Client: The target is a uracil-DNA glycosylase family protein from Nonomuraea rubra, with this sequence: MPHIQLTLLIGSHAQQHYLGTRESLTATVRRFADFLPAVLPLVHPSPLNFRWLAKNPWYEAEVLPSYVSACERPWRNG

The starting design is an 82-residue minibinder: DSYHILIRYLIRITINLVKNMGKKPSKKEIKKAVEKFLEKNPKYKKYYEKRKDLILDFLEVIGAAVAAAGPKTPVKIEMYPP

Computed backbone of the complex, before any changes:
């Protein structure tokens, strides 16, 4: 098999273009586990997204910690 | 724009940190590397200072994913204007 690659998709435009989808930033990052381990959709931490982040506190409170946990347990547990 | 350039640099700093350490860096280790970069690039400091926890959490996720994929795994960054 060729080398496994990790692709970071930062922002809705990158996500829609690379995944060939019209899904919103919200919809894509909510189902982040569907893209692991090869693809990691993330919200750009730019000031342009601060209103979105304020409206979607579940992203910082739930999604980001879930990414860290997912990387530590399900696919690398010895 | 300048914010995309900053975040791309910070992502690369984090990836290199993982590859040099061979494991997931702590948020404190990431913060140290980021702040060293910001000392040389002060025009970005105001965005870091406003939401440093968001930026560091963002970078910690990337560090965890890179470490889990393996430090030798190629990383591709796809980032367009927001």
């Amino acid at each position: 098999m060729p080398h496994i690659q990790l692709t970071l998709l930062i922002g809705s435009h990158a996500q829609q273009h690379y995944l060939g989808t019209r899904e919103s930033l919200t919809a894509t990052v909510r189902r982040f586990a569907d893209f692991l381990p090869a693809v990691l959709p993330l919200v750009h931490p730019s000031p342009l997204n601060f209103r979105w982040l304020a409206k979607n506190p579940w992203y910082e409170a739930e999604v980001l910690p879930s990414y860290v946990s997912a990387c530590e347990r399900p696919w690398r547990n010895g | 724009d300048s914010y995309h350039i900053l975040i791309r640099y910070l992502i690369r700093i984090t990836i290199n940190l993982v590859k040099n350490m061979g494991k997931k860096p702590s948020k404190k280790e990431i913060k140290k590397a980021v702040e060293k970069f910001l000392e040389k690039n002060p025009k970005y400091k105001k965005y870091y200072e406003k939401r440093k926890d968001l930026i560091l959490d963002f970078l910690e996720v990337i560090g965890a994913a890179v470490a889990a994929a393996g430090p030798k795994t190629p990383v591709k960054i796809e980032m367009y204007p927001p």

Where does it sit?

Consultant: Binder residues 74 to 78 pair with a target strand through backbone hydrogen bonds to L6, L8 and I10. The binder's fourth helix lays L54, F58, V61 and I62 across a hydrophobic surface that includes target L8, I10, L42, P45 and L64. Its first helix meets target H44 to P47, and its tail reaches target H13, A14 and H17. All structures and outcomes here come from computed predictions, with no affinity measured.

Client: Does K24->R sacrifice binding strength?

Consultant: No, predicted strength is preserved. In a binder loop, K24 only grazes target V68 and E72, whereas arginine rests on V68 and forms a salt bridge with E72. That brings no clear benefit, so the starting design remains the parent, the one each trial builds on.

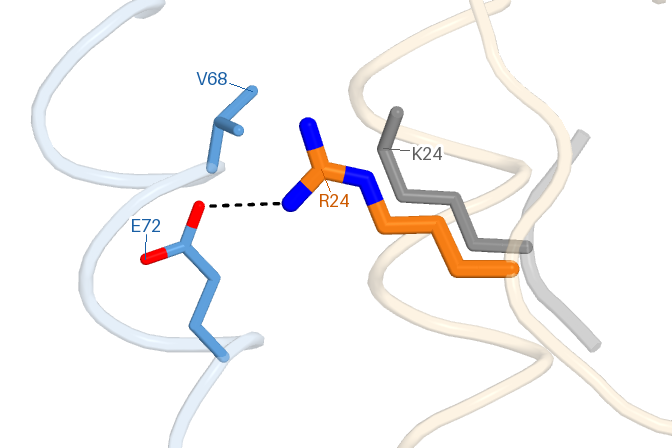
Binder K24->R beside target V68 and E72, with the old side chain gray, the new one orange and target residues blue. These views use one predicted model apiece and draw its polar contacts as dashes; the description keeps to bonds found in a majority of the models.

Client: What is the verdict on V66->P?

Consultant: Neutral, as predicted. V66, in the binder's fourth helix, hardly reaches target L6, and proline makes no lasting contact. Proline can distort a helix, and nearby packing does shift: binder I62 leaves target L8 and L42, while binder V61 picks up L42. The parent stays.

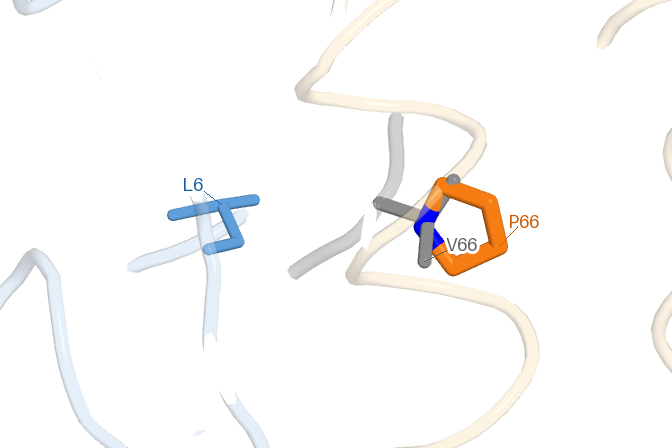
Binder V66->P near target L6.

Client: Would swapping the parent for the P74->K variant improve our hit?

Consultant: No, it is predicted to be a lateral change. This binder loop residue keeps its backbone hydrogen bond with target L6 and adds one with target I4, plausibly because lysine has the amide hydrogen that proline lacks. Meanwhile, binder V75 comes off target L6. We keep the parent.

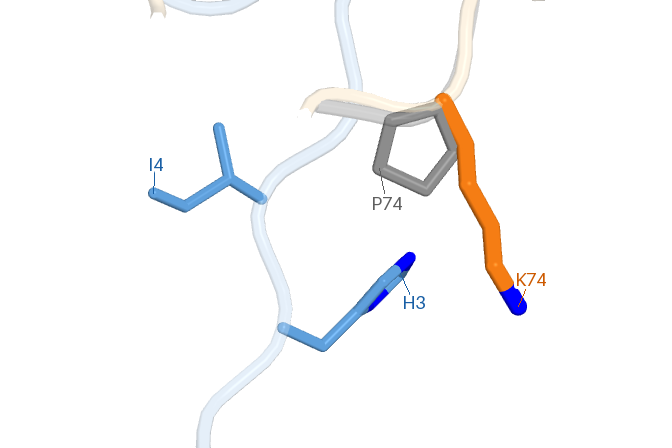
Binder P74->K with target H3 and I4.

Client: Is K76->R likely to be harmful to binding?

Consultant: No, it is predicted to be beneficial. On the binder strand, both residues lie against target Q5 and T7 and make backbone bonds with target L6 and L8, so the contacts don't explain the gain. This variant becomes the parent.

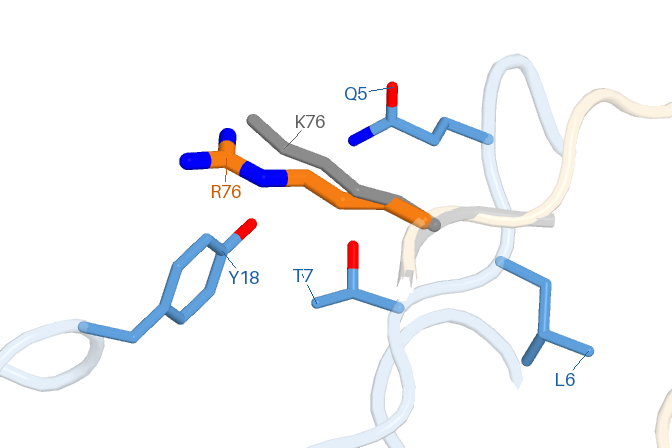
Binder K76->R with target Q5, L6, T7 and Y18.

Client: What is the expected binding outcome of H4->N?

Consultant: Binding is expected to be unchanged. H4, in the binder's first helix, only brushes target H44. Asparagine hydrogen bonds to it, but that brings no clear advantage in this parent, and the mutation is not kept.

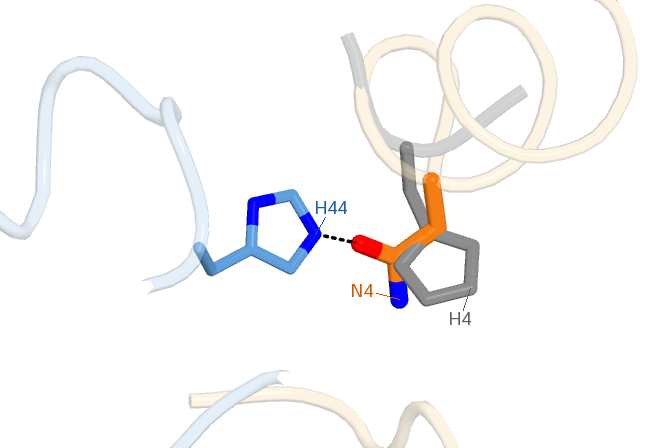
Binder H4->N next to target H44.

Client: Does Y3->F + R76->K + Y80->L sacrifice binding strength?

Consultant: Yes, predicted strength drops. In the first helix, F3 extends the tyrosine's contacts with target S46 and P47 to H44 and P45. Binder K76 keeps the strand contacts, and L80 in the tail still meets target H13 and A14. Elsewhere, binder R51 loses its salt bridge with target E60. That loss, or undoing the earlier arginine gain, may contribute, but this trial cannot separate the mutations. The parent stands.

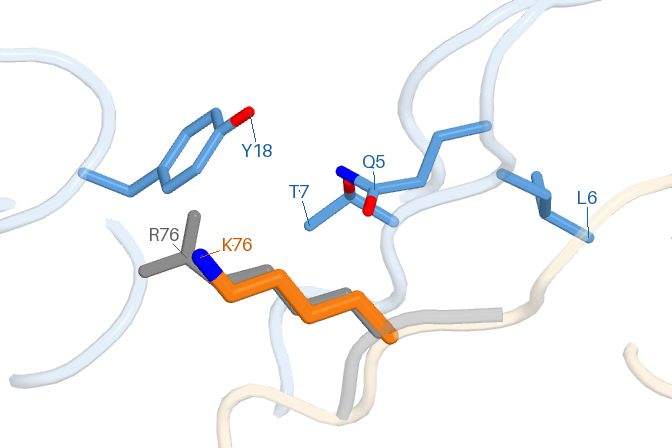
Binder R76->K with target Q5, L6, T7 and Y18.

Client: Your verdict on L54->R + A65->P + V75->A?

Consultant: Strongly detrimental in the prediction, and the binder adopts a different pose. In the parent, binder L54 lies on target P45, L53 and E60, A65 on target L6, and V75 on target L6 and L8. Now R54 meets target Q5 and C71, P65 skims target S46, and A75 makes a backbone bond with target I10. A charge in a hydrophobic patch, a proline in a helix and a smaller strand side chain could each upset the original fit. None is kept.

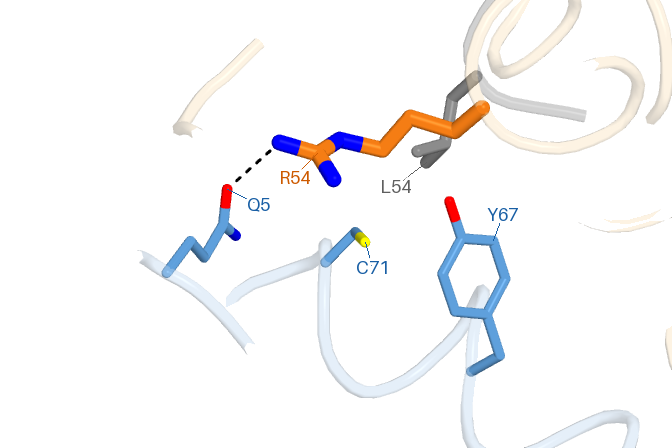
Binder L54->R with target Q5, Y67 and C71, the old binder overlaid on the new pose.

Client: Would replacing the parent with R51->A + A65->K + K72->G improve our hit?

Consultant: Yes, it is a predicted improvement. Binder loop residue 51 gives up target F50 and the salt bridge with target E60, and settles against target P47. In the fourth helix, A65 touches only target L6, while lysine also reaches L40 and C71 and hydrogen bonds to the backbone of target P37. Its long hydrocarbon stem and polar tip seem suited to the rim of a hydrophobic patch. Binder loop residue 72 makes no stable contact either way. No single mutation can take the credit, and all three enter the parent.

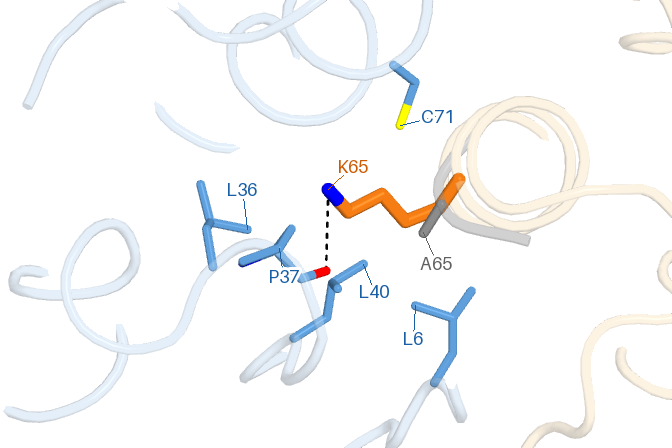
Binder A65->K among target L6, L36, P37, L40 and C71.

Client: Is A68->Y likely to harm binding?

Consultant: No, the prediction is neutral. Alanine and tyrosine both rest on target C71 from the binder's fourth helix, so the large ring finds no additional partner. The parent keeps alanine.

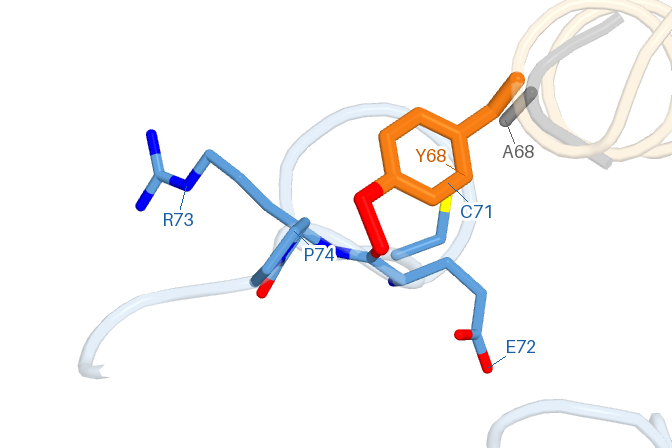
Binder A68->Y with target C71, E72, R73 and P74.

Client: What outcome is expected from H4->N on the current parent?

Consultant: Improved binding is expected. Here binder H4 both leans on target H44 and hydrogen bonds to it, and asparagine keeps only the bond. Binder T73 gains target L6, while binder I55 loses its packing against target P45. These shifts don't clearly explain the gain, but the same mutation is neutral in the earlier parent, so its value appears to depend on the surrounding design. N4 is carried forward.

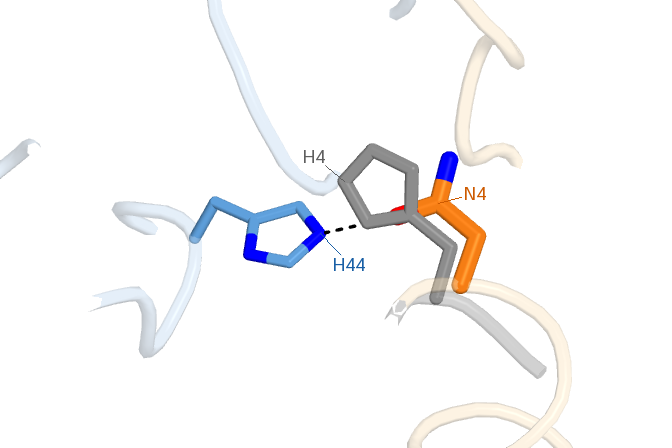
Binder H4->N next to target H44.

Client: Does R76->K alone sacrifice binding strength?

Consultant: No, modelled strength is preserved. Both residues touch target T7 and keep the backbone bonds to target L6 and L8, and binder E78 gains contact with target Y18. Arginine's earlier advantage doesn't show in this setting, though R76 stays in the parent.

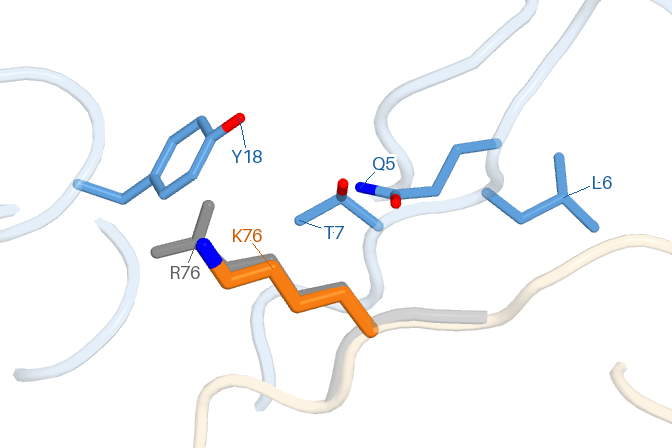
Binder R76->K with target Q5, L6, T7 and Y18.

Client: What is the verdict on A51->M + I55->W + A69->I?

Consultant: It is predicted to be highly detrimental. Binder residue 51 spreads from target P47 onto P45, S46 and F50. In the fourth helix, W55 presses on target P45, which isoleucine only grazes, and I69 adds target I4 to alanine's contact with L6. However, binder L54 loses target S46 and F50, and binder T73 loses target L6. The added bulk may displace neighbors that already fit. The parent is unchanged.

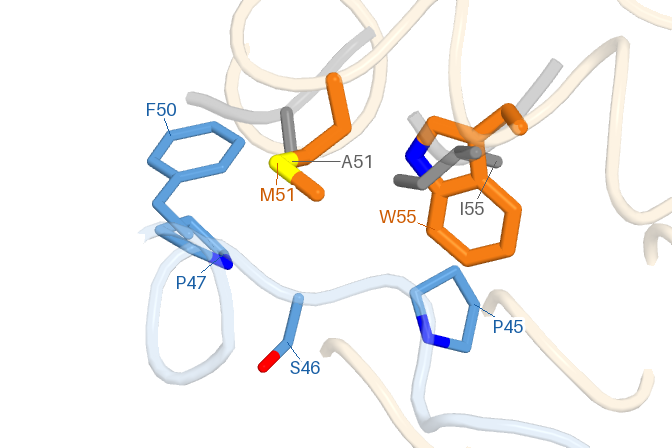
Binder A51->M + I55->W with target P45, S46, P47 and F50.

Client: Would swapping the parent for the I7->F variant improve our hit?

Consultant: No, it is a predicted setback. I7, in the binder's first helix, sits on target P45, and phenylalanine also covers H44 and S46. But binder Y3 loses its packing with target H44 and P45, along with its hydrogen bond to the P45 backbone. The two rings seem to compete for the same loop, so I7 stays.

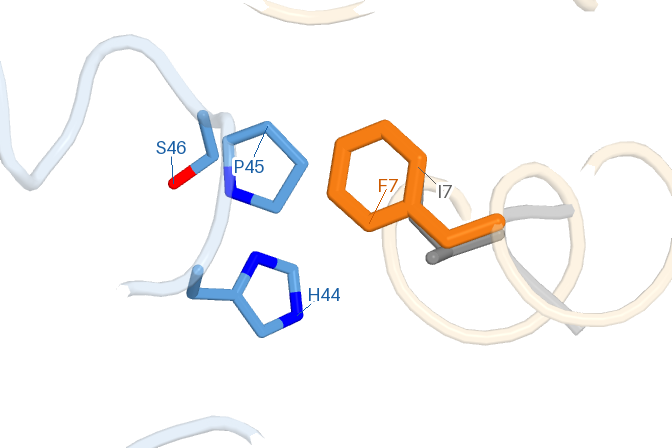
Binder I7->F with target H44, P45 and S46.

Client: Is N4->S + A51->Y + R76->L likely to be harmful?

Consultant: Yes, it is predicted to be very harmful. The shorter serine loses asparagine's hydrogen bond to target H44. Binder Y51 adds target F50 to alanine's contact with P47, while binder L54 loses target L53. L76 retains arginine's strand contacts. The missing bond and the bulk at 51 are both plausible causes, though neither is isolated. We keep the parent.

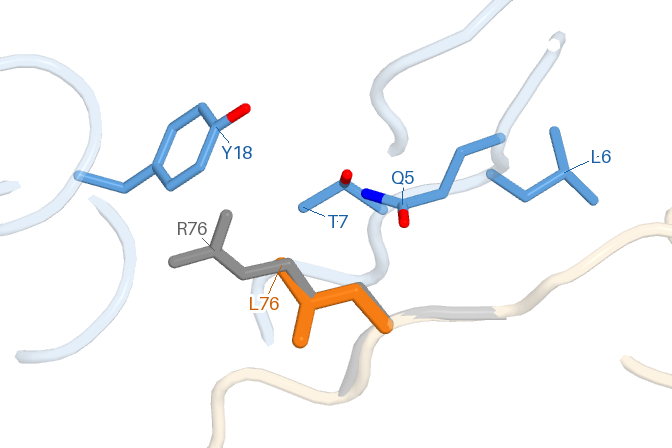
Binder R76->L with target Q5, L6, T7 and Y18.

Client: What should we expect from R76->K + M79->E + Y80->F?

Consultant: Greatly diminished binding is predicted. Binder K76 keeps the strand pairing and adds target Q5. In the tail, residue 79 holds target I10 but loses H44, and residue 80 holds target H13 and A14 but loses H17. Binder Y3 also lets go of target H44 and P45. Since R76->K alone is neutral in this parent, suspicion falls on the tail mutations. Nothing is carried forward.

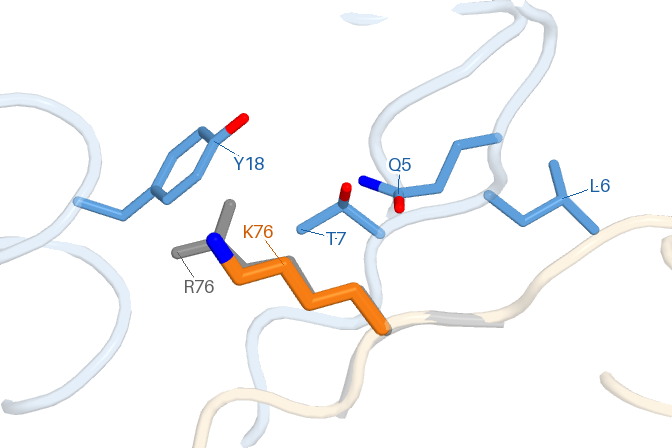
Binder R76->K with target Q5, L6, T7 and Y18.

Client: Does M79->E by itself sacrifice binding strength?

Consultant: Yes, predicted strength falls sharply. Methionine spans target I10 and H44, whereas glutamate reaches only I10. Binder L54 and T73 also slip off target S46 and L6, respectively. This spot probably needs a flexible nonpolar side chain, because a carboxylate is costly to shield from water. The mutation could by itself account for the previous trial's drop, and M79 stays.

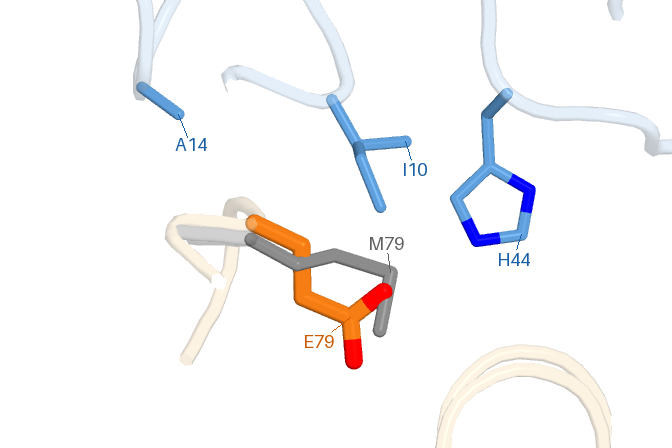
Binder M79->E with target I10, A14 and H44.

Client: Your verdict on F58->L + V66->M + I77->F?

Consultant: Severely detrimental, by prediction. In the fourth helix, L58 meets the same target I10, L42 and P45 as phenylalanine, and residue 66 still hardly reaches target L6. On the binder strand, F77 rests on target L8, which isoleucine only skims. Elsewhere, binder K65 loses its hydrogen bond to target P37, and binder V61 loses target L64. Leucine may underfill the center of the interface, but the other mutations could also be responsible. The parent stands.

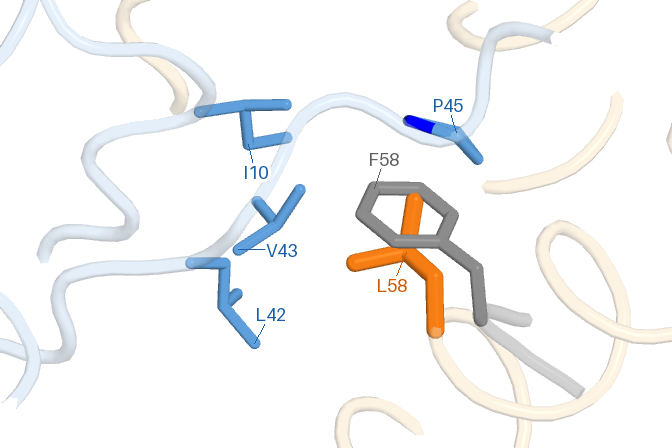
Binder F58->L with target I10, L42, V43 and P45.

Client: Would trading the parent for N4->Y + A69->H + Y80->F improve our hit?

Consultant: No, the prediction is a setback. Binder Y4 only brushes target H44, without asparagine's hydrogen bond. H69 stays against target L6 as alanine does, and F80 keeps tyrosine's contacts with target H13, A14 and H17. The lost bond, or a polar ring beside a leucine, may be the cost. None of the three is kept.

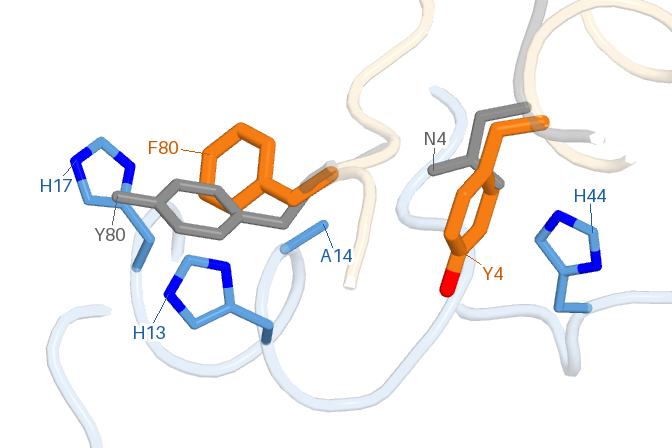
Binder Y80->F + N4->Y with target H13, A14, H17 and H44.

Client: Is I55->V likely to harm binding?

Consultant: No, it is expected to be neutral. Both side chains make only glancing contact with target P45 from the fourth helix, so removing one carbon probably costs little. Binder T73 gains target I4 without clear benefit, and the parent stays.

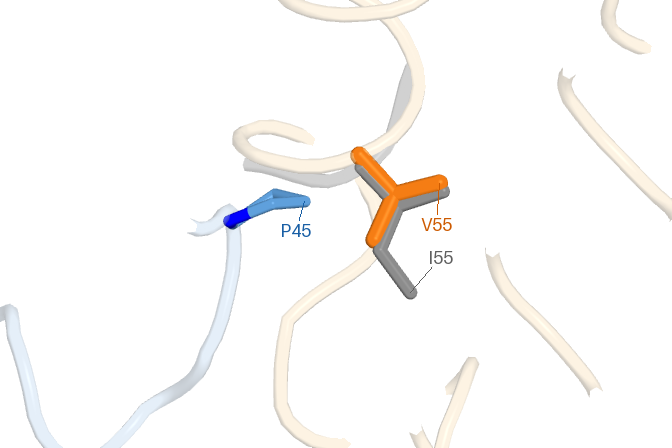
Binder I55->V near target P45.

Client: Which design comes out best overall?

Consultant: The one carrying H4->N + R51->A + A65->K + K72->G + K76->R. It is predicted to bind far better than the start, and its interface is modelled with confidence.

Its sequence is: DSYNILIRYLIRITINLVKNMGKKPSKKEIKKAVEKFLEKNPKYKKYYEKAKDLILDFLEVIGAKVAAAGPGTPVRIEMYPP

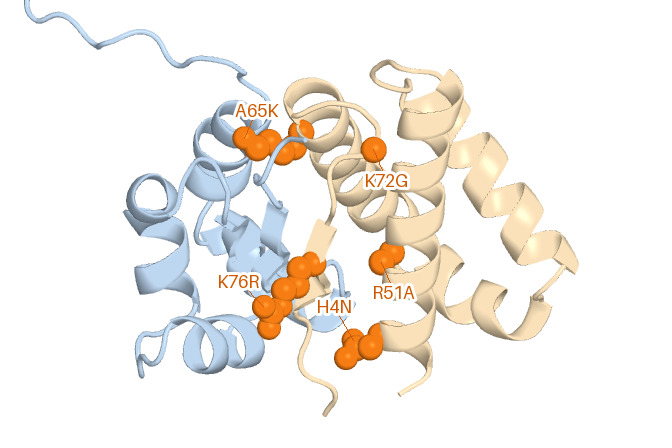
The whole final complex, with the target pale blue, the binder pale orange and side chains that differ from the start as orange spheres.

Client: What does this target want from a binder?

Consultant: The predictions favor a strand paired with target L6, L8 and I10, beside a helix that covers the hydrophobic surface with binder L54, F58, V61 and I62. The pairing runs through the backbone of binder 74, 76 and 78, and arginine at 76 matches or beats lysine. At the rim, lysine at 65 and a small alanine at 51 are favored, though only as a set with G72.

Around target H44 to P47, they favor tyrosine at binder 3, a compact hydrogen-bonding asparagine at 4, and isoleucine over phenylalanine at 7. In the tail, nonpolar M79 has the clearest support from a single mutation, and Y80 lays its ring against target H13, A14 and H17.

They argue against glutamate at binder 79 and, less certainly because those mutations come in groups, against bulk at 51 and 55, a smaller residue at 58, charge at 54 or proline at 65. The single substitutions at binder 24, 66, 68 and 74 make little difference. Extra contacts alone are a poor guide: a larger side chain can touch more of the target while neighbors such as binder Y3 or L54 lose their hold.